The target was a protein from Microgastrinae annotated as similar to rat Birc5, baculoviral IAP repeat-containing protein 5.

Target sequence: MDQFVSTDSMFWKRNRLETYKYWPFKSNAPCNPESMAAAGFFATGGKTEPDSVECFMCNKPMDGWEETDNPWEEHVRHQKDCKYILLNKPDESSWTVEELYDLTKEFCVKEVERTMKKYKSSMNIESEDLRSHIPSVVKNNFKNKKYHS

Starting minibinder, 68 residues: PPLTAAERERIAARMQAIIARMMQTTDPERPDALDRQLDDAYRETQGTVVPNPPAREFLAMKIARKLQ

Co-folded model of the target and the binder:
């Protein structure tokens, strides 16, 4: 699990910000890469879909952005149940240890679910039972003390 | 009882000092000793802010490891 929150993870705003290579709006617009990254979004569409994004926490895909949009308010409007939105602290430096714990836990659970969903698609497996085995999968992907080998 | 603001500040400074020392050394044995210190500080500090970006990242990785 700790690789999910490694230095390169989309969990961290600075890494989300670096994904905006083809963002269509200027930095002085309300809808700008800094505000997008602060709202939890990172770019996913490359040059062909330059305003296509996804939230790191809730995985909500969004596009069709306008220059005057407020990214945080749009995220709230479209996905009010997102744990990142519910925290309502876009400044990572203001997070308490408890808040970091809660976000890290939710993020790691979501990342395992995404991984299981991909395996399920390729292996035609449909079950909440895979979610109950999250620790096993994470150990396999990550725990290489045996594996850090 | 809930921690006072002064107590939270002291605990935050302690955690950040521990993490800063870990980042300043390449000693592979030090992480285990500091892991225990960090766990103790976590239990005391759930209302404490972690403003230093490398410290936040390190703490998140320790949290994720404990979820295994």
């Amino acid at each position: 699990m700790d690789q999910f929150v490694s230095t390169d993870s989309m969990f961290w705003k600075r890494n989300r910000l670096e994904t905006y290579k083809y963002w269509p709006f200027k930095s002085n617009a309300p809808c700008n890469p800094e505000s997008m990254a602060a709202a939890g979004f990172f770019a996913t569409g490359g040059k062909t879909e330059p305003d296509s994004v996804e939230c790191f926490m809730c995985n909500k895909p969004m596009d069709g952005w306008e220059e005057t949009d407020n990214p945080w308010e749009e995220h709230v409007r479209h996905q009010k149940d997102c744990k990142y939105i519910l925290l309502n602290k876009p400044d990572e430096s203001s997070w308490t240890v408890e808040e970091l714990y809660d976000l890290t836990k939710e993020f790691c659970v979501k990342e395992v679910e995404r991984t299981m969903k991909k395996y399920k698609s390729s292996m035609n497996i449909e079950s909440e039972d895979l979610r109950s085995h999250i620790p096993s999968v994470v150990k396999n992907n990550f725990k290489n003390k045996k594996y850090h080998s | 009882p809930p921690l006072t603001a002064a107590e939270r500040e002291r605990i935050a400074a302690r955690m950040q000092a521990i993490i800063a020392r870990m980042m300043q050394t390449t000693d592979p044995e030090r992480p285990d000793a500091l892991d225990r210190q960090l766990d103790d500080a976590y239990r005391e500090t759930q209302g404490t802010v972690v403003p230093n970006p490398p410290a936040r990242e390190f703490l998140a990785m320790k949290i994720a490891r404990k979820l295994q």

All structures and binding outcomes here were computed predictions, and none was checked by experiment.

In the prediction, A64M rendered the binder less sticky toward the target than the starting design. A64, on the binder's third helix, had rested against target M1 and D2, whereas the methionine variant could not be placed reliably. A long side chain probably found too little room where the helix met the target's N-terminal loop. The starting design remained the incumbent, meaning the best design so far.

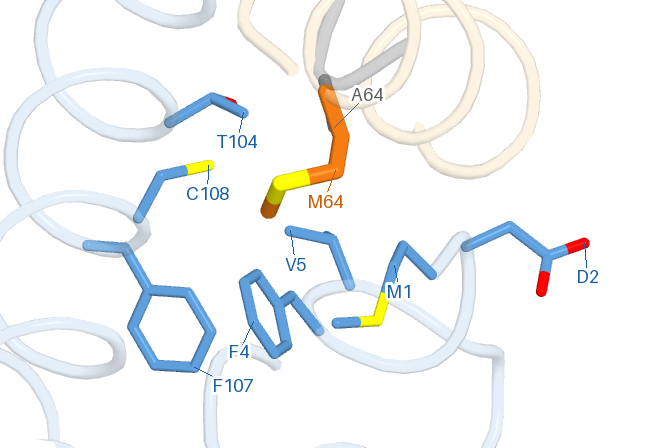
A64M is shown with the old side chain in gray, the new one in orange and target residues, including M1, D2 and V5, in blue. In every panel, a dashed line is a polar contact in that particular model; some don't hold up in repeat predictions, and the text doesn't count them.

Variant I63R behaved as a compromised binder in the model. I63, also on helix 3, had packed against L100, Y101 and T104 of a target helix, and with arginine no dependable binding pose emerged. Burying a charge costs it its surrounding water, and this largely nonpolar patch likely offered nothing in return. Isoleucine stayed.

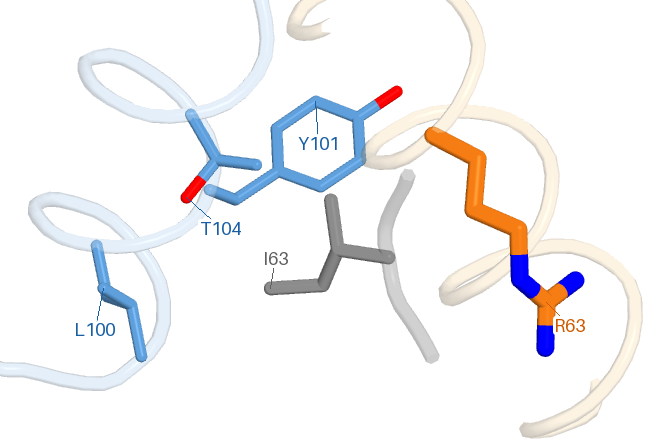
I63R is laid onto the earlier design's pose beside target L100, Y101 and T104.

It seemed that E57L/R65E, when placed in the incumbent, was unfavorable to predicted binding. On binder helix 3, E57 had touched target W12 and formed a salt bridge with target R14, while R65 had paired with target D2. The variant's position on the target was uncertain. Neither new side chain could keep its predecessor's salt bridge, and glutamate might also have repelled D2, but the loss could not be assigned to either substitution alone. The pair was set aside.

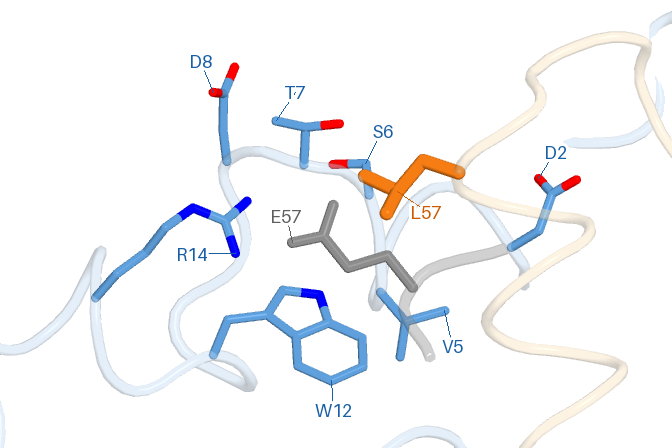
E57L, from the double variant laid onto the earlier design's pose, appears with target residues including T7, W12 and R14.

With L67E, computed binding came out weaker than for the incumbent. L67, near the end of binder helix 3, had lain against target M1, K105 and C108, and its replacement left no trustworthy model of the complex. A nearby lysine can make glutamate look attractive, but lysine also has a long hydrocarbon stem. Nonpolar packing appeared to matter more here than a possible charge pair, and leucine was retained.

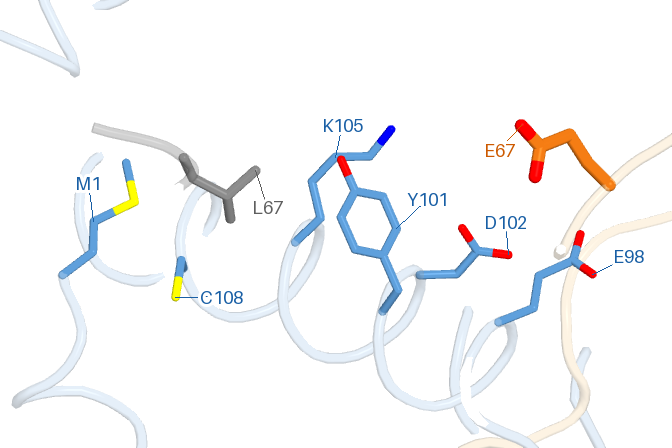
L67E is overlaid on the earlier design's pose near target M1, K105 and C108.

After L59Y, the binder showed near parity in predicted affinity with the incumbent. Tyrosine at this helix 3 position met target V97 and L100, just as leucine had. The binder loop before helix 3, however, changed its pairing. Backbone hydrogen bonds from binder T48 to target V97 and from binder V50 to target W95 disappeared, along with the contact of binder V49 with target S94. Instead, the binder backbone bonded to that of target V97 and E98 through G47, and to that of V97 through V49. The exchange was apparently about even, and L59 stayed.

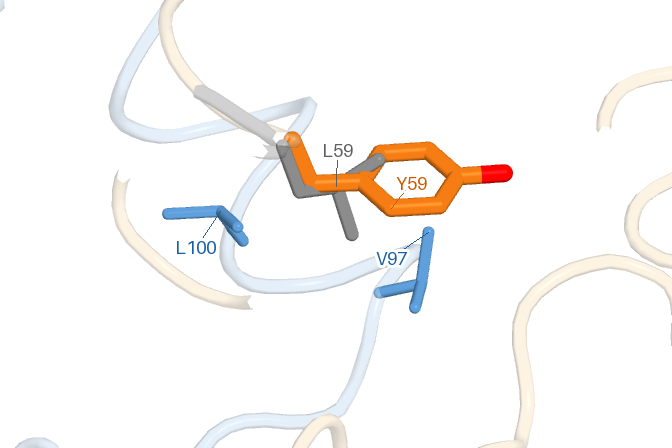
L59Y is shown beside target V97 and L100.

R56Y rendered the modelled binder far less sticky toward the target. R56, on binder helix 3, had done several jobs, packing against target W12, E92 and L100, hydrogen bonding to the E92 backbone and forming a salt bridge with the E92 side chain. The tyrosine variant had no well-defined placement. Arginine combines a flexible nonpolar stem with a charged tip, a combination that a neutral ring presumably could not replace. The incumbent stood.

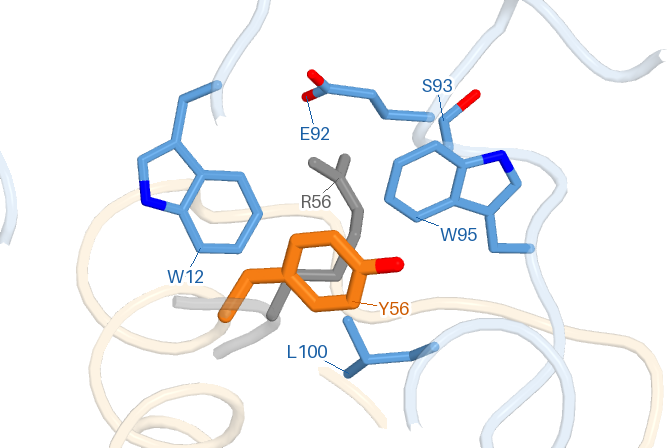
R56Y is shown among target W12, E92, S93, W95 and L100.

Variant P53E/E57I behaved as an improved binder in the prediction. Both positions lay early in binder helix 3. P53 had made no steady contact, whereas E53 formed a salt bridge with target R14, despite sitting near the like charge of target E92. Position 57 gave up its own bridge to R14, and its isoleucine packed against target T7 as well as W12. Binder R56 also gained a contact with target S93.

The pair seemed to divide the labor, with one position supplying the charge and the other a nonpolar surface, although neither substitution could be credited alone. Both were carried forward in the new incumbent.

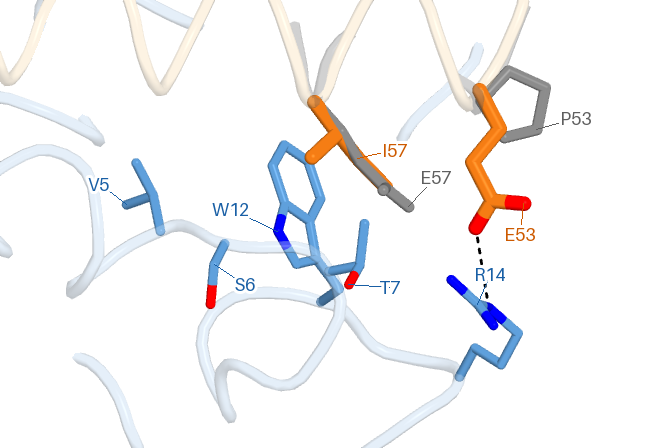
P53E/E57I is shown with target V5, S6, T7, W12 and R14.

Placed in this incumbent, A60T appeared unfavorable to computed binding. A60, in the middle of binder helix 3, had sat against target V5 and W12. Threonine kept those neighbors and also reached target F11 and T104. Elsewhere, though, binder R56 lost both its hydrogen bond and its salt bridge to target E92, and binder V49 lost contact with target W95. The branched side chain may have disturbed a close fit, so that extra local contact cost more valuable interactions nearby. Alanine was kept.

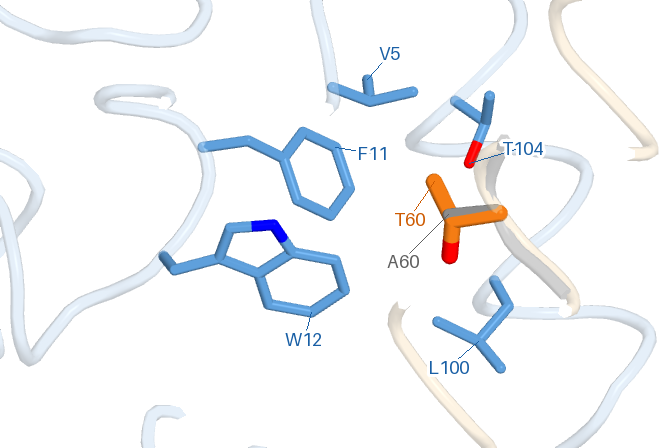
A60T is shown amid target V5, F11, W12, L100 and T104.

With I57A, predicted binding came out much weaker than for the incumbent. Binder I57 had covered target T7 and W12, and trimming it to a methyl group left the complex without a reliable arrangement. Alanine was probably too short to provide that packing. This suggested that position 57 needed bulk in this design, though it did not establish which half of P53E/E57I had produced the earlier gain. I57 remained.

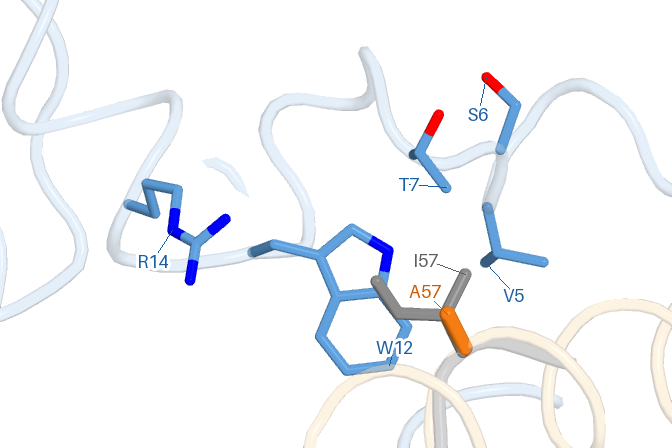
I57A is shown near target residues including T7, W12 and R14.

After T48V, the binder's expected affinity was roughly level with the incumbent's. Threonine and valine at this loop position made the same backbone-to-backbone hydrogen bond with target V97. The two have similar shapes, and a main-chain bond does not require threonine's hydroxyl, which plausibly explained the indifference. The substitution was not carried forward.

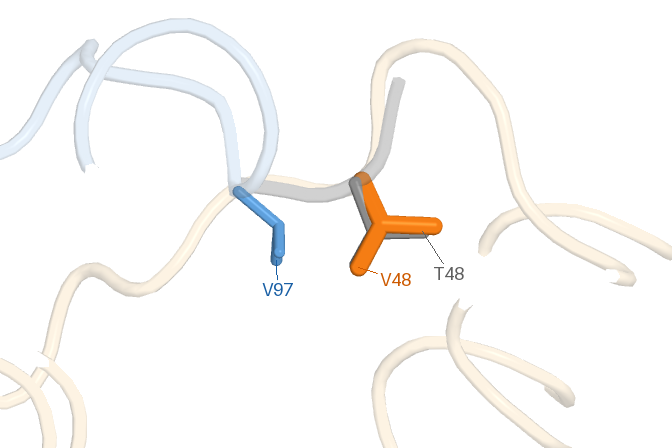
T48V is shown next to target V97.

By the model's estimate, E53W made the binder far less sticky toward the target. Binder E53 had paired with target R14 while lying close to target E92, and the tryptophan variant could not be docked with any certainty. Any relief of repulsion from E92 was apparently outweighed by losing the salt bridge, by the bulk of the indole ring, or by both. Glutamate stayed.

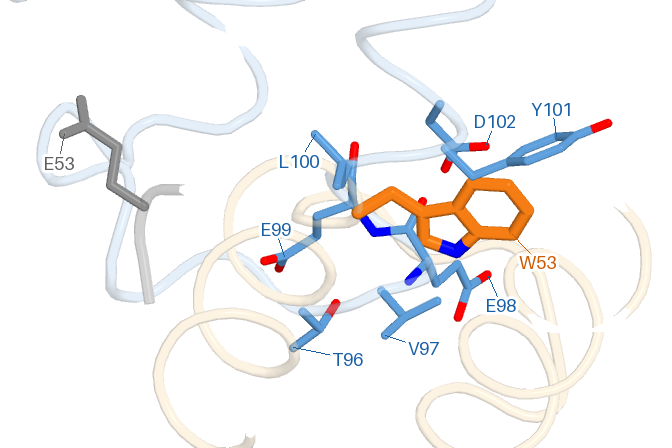
E53W is laid onto the earlier design's pose, with target residues T96 through D102 drawn.

Variant L67R behaved as a severely compromised binder in the calculation. In the incumbent, binder L67 leaned on target K105, but the arginine variant gave no convincing pose. Repulsion from that lysine may have contributed. Since glutamate had also fared worse here, the simpler inference was that this end of helix 3 preferred a nonpolar side chain to either charge. Leucine was again retained.

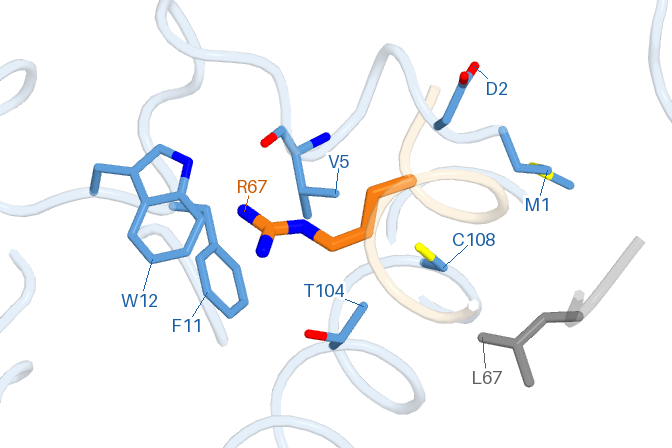
L67R is overlaid on the earlier design's pose, with target residues including M1, T104 and C108.

It seemed that P51L, when placed in the incumbent, was highly favorable to predicted binding. P51, in the binder loop, had only grazed target S93, whereas leucine packed against target V97. The loop also changed register. The backbone of binder G47 hydrogen bonded to target T96 and to the backbone of target E98, and binder V49 paired its backbone with that of V97. Lost were the backbone bonds from binder T48 and V50 to target V97 and W95, respectively, and the packing of V49 against W95.

Replacing proline may have freed the backbone while adding a nonpolar partner for V97. A similar change of register had accompanied L59Y without benefit, so the new pairing alone probably did not explain the large gain. The P51L variant became the incumbent.

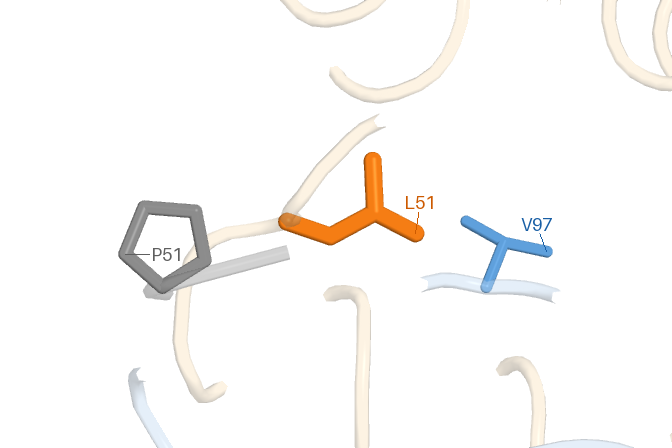
P51L is shown beside target V97, with the old binder laid onto the new pose.

With G47L, modelled binding came out far weaker than for the incumbent. The binder's loop glycine had hydrogen bonded through its backbone to target T96 and E98, while leucine merely rested against E98. The binder shifted on the target, and at its far end A64 and Q68 lost their contacts with target V5 and F4, respectively. Glycine permits close approaches and backbone angles that other residues resist, and the loop likely depended on that freedom. G47 was kept.

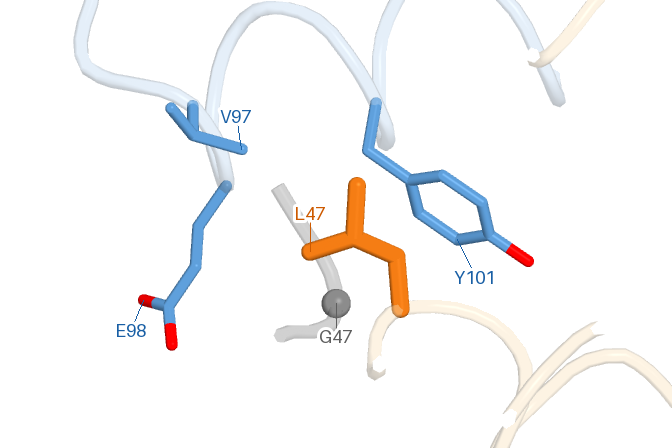
G47L is shown with target V97, E98 and Y101, with the old binder laid onto the new pose.

After T45S, the binder showed a gain in predicted affinity over the incumbent. T45, on binder helix 2, had no persistent target contact, and serine only brushed target V97. Binder V49 gained packing against V97 and binder R56 against target W12, while binder I57 lost touch with target T7. Removing a methyl group may have let the neighboring loop settle, but the contacts did not clearly explain the improvement. T45S was carried forward.

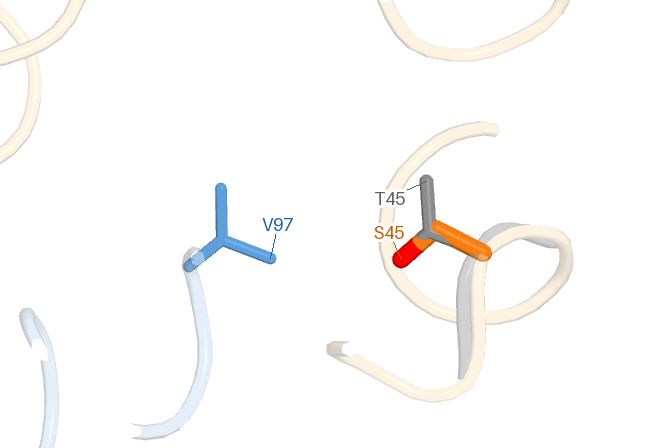
T45S is shown near target V97.

V50N left the binder about as sticky toward the target as the incumbent, according to the prediction. V50, in the binder loop, had packed against target S94 and T96, whereas asparagine hydrogen bonded to the backbone of target S93, S94 and W95. Binder M15 and I57 gained contacts with target V97 and T7, respectively, while binder R56 lost its packing on target W12 and binder L59 its packing on V97. New hydrogen bonds must repay the cost of leaving water, and here they seemed only to offset the lost packing. Valine stayed.

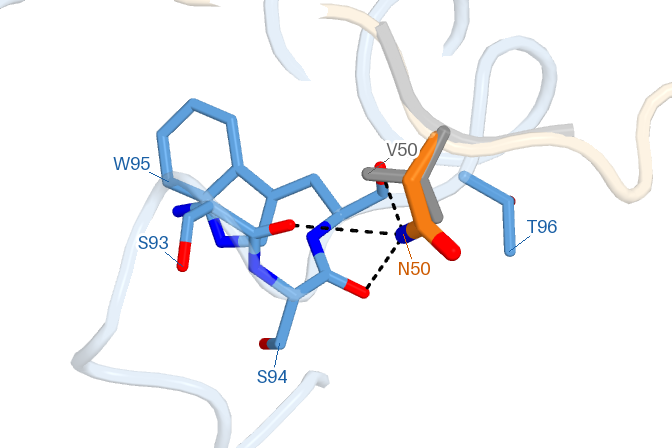
V50N is shown alongside target S93, S94, W95 and T96.

The best design overall carried T45S/P51L/P53E/E57I. It ranked far above the starting design in predicted binding, and its interface was modelled with confidence.

Final sequence: PPLTAAERERIAARMQAIIARMMQTTDPERPDALDRQLDDAYRESQGTVVLNEPARIFLAMKIARKLQ

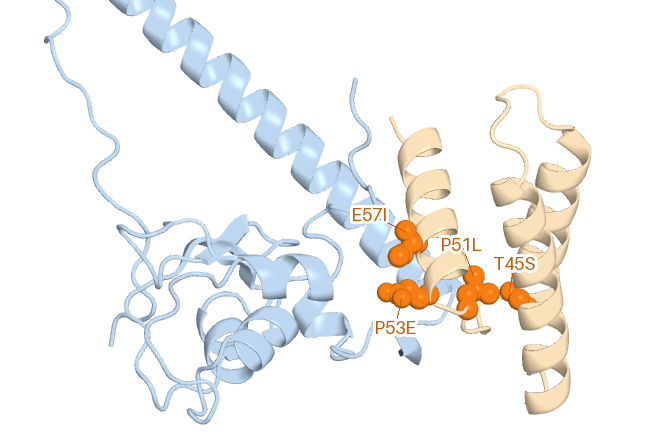
The whole final complex is shown with the target in pale blue, the binder in pale orange and the side chains that differ from the start as orange spheres.

Taken together, the predictions favored a binder that offered this target a mostly nonpolar helix face and a loop able to pair with its backbone. On binder helix 3, that meant substantial hydrophobic side chains at 57 against target W12, at 59 against target V97 and L100, at 63 against target Y101 and T104, and at 67 against target K105 and C108. Small alanines suited binder positions 60 and 64. Charge was favored early in the helix, with glutamate at 53 facing target R14 and arginine at 56 lying against target W12, E92 and L100.

In and beside the binder loop, the predictions favored serine at 45, glycine at 47, backbone hydrogen bonds from 47 and 49 to the target stretch from T96 to E98, and leucine at 51 joining binder Y42, V49 and L59 around target V97. Valine at 48, asparagine at 50 and tyrosine at 59 were tolerated without benefit. The changes the predictions advised against were a charge at 63 or 67, added bulk at 47, 60 or 64, a large aromatic ring in place of the charged residue at 53 or 56, and shortening 57 to alanine.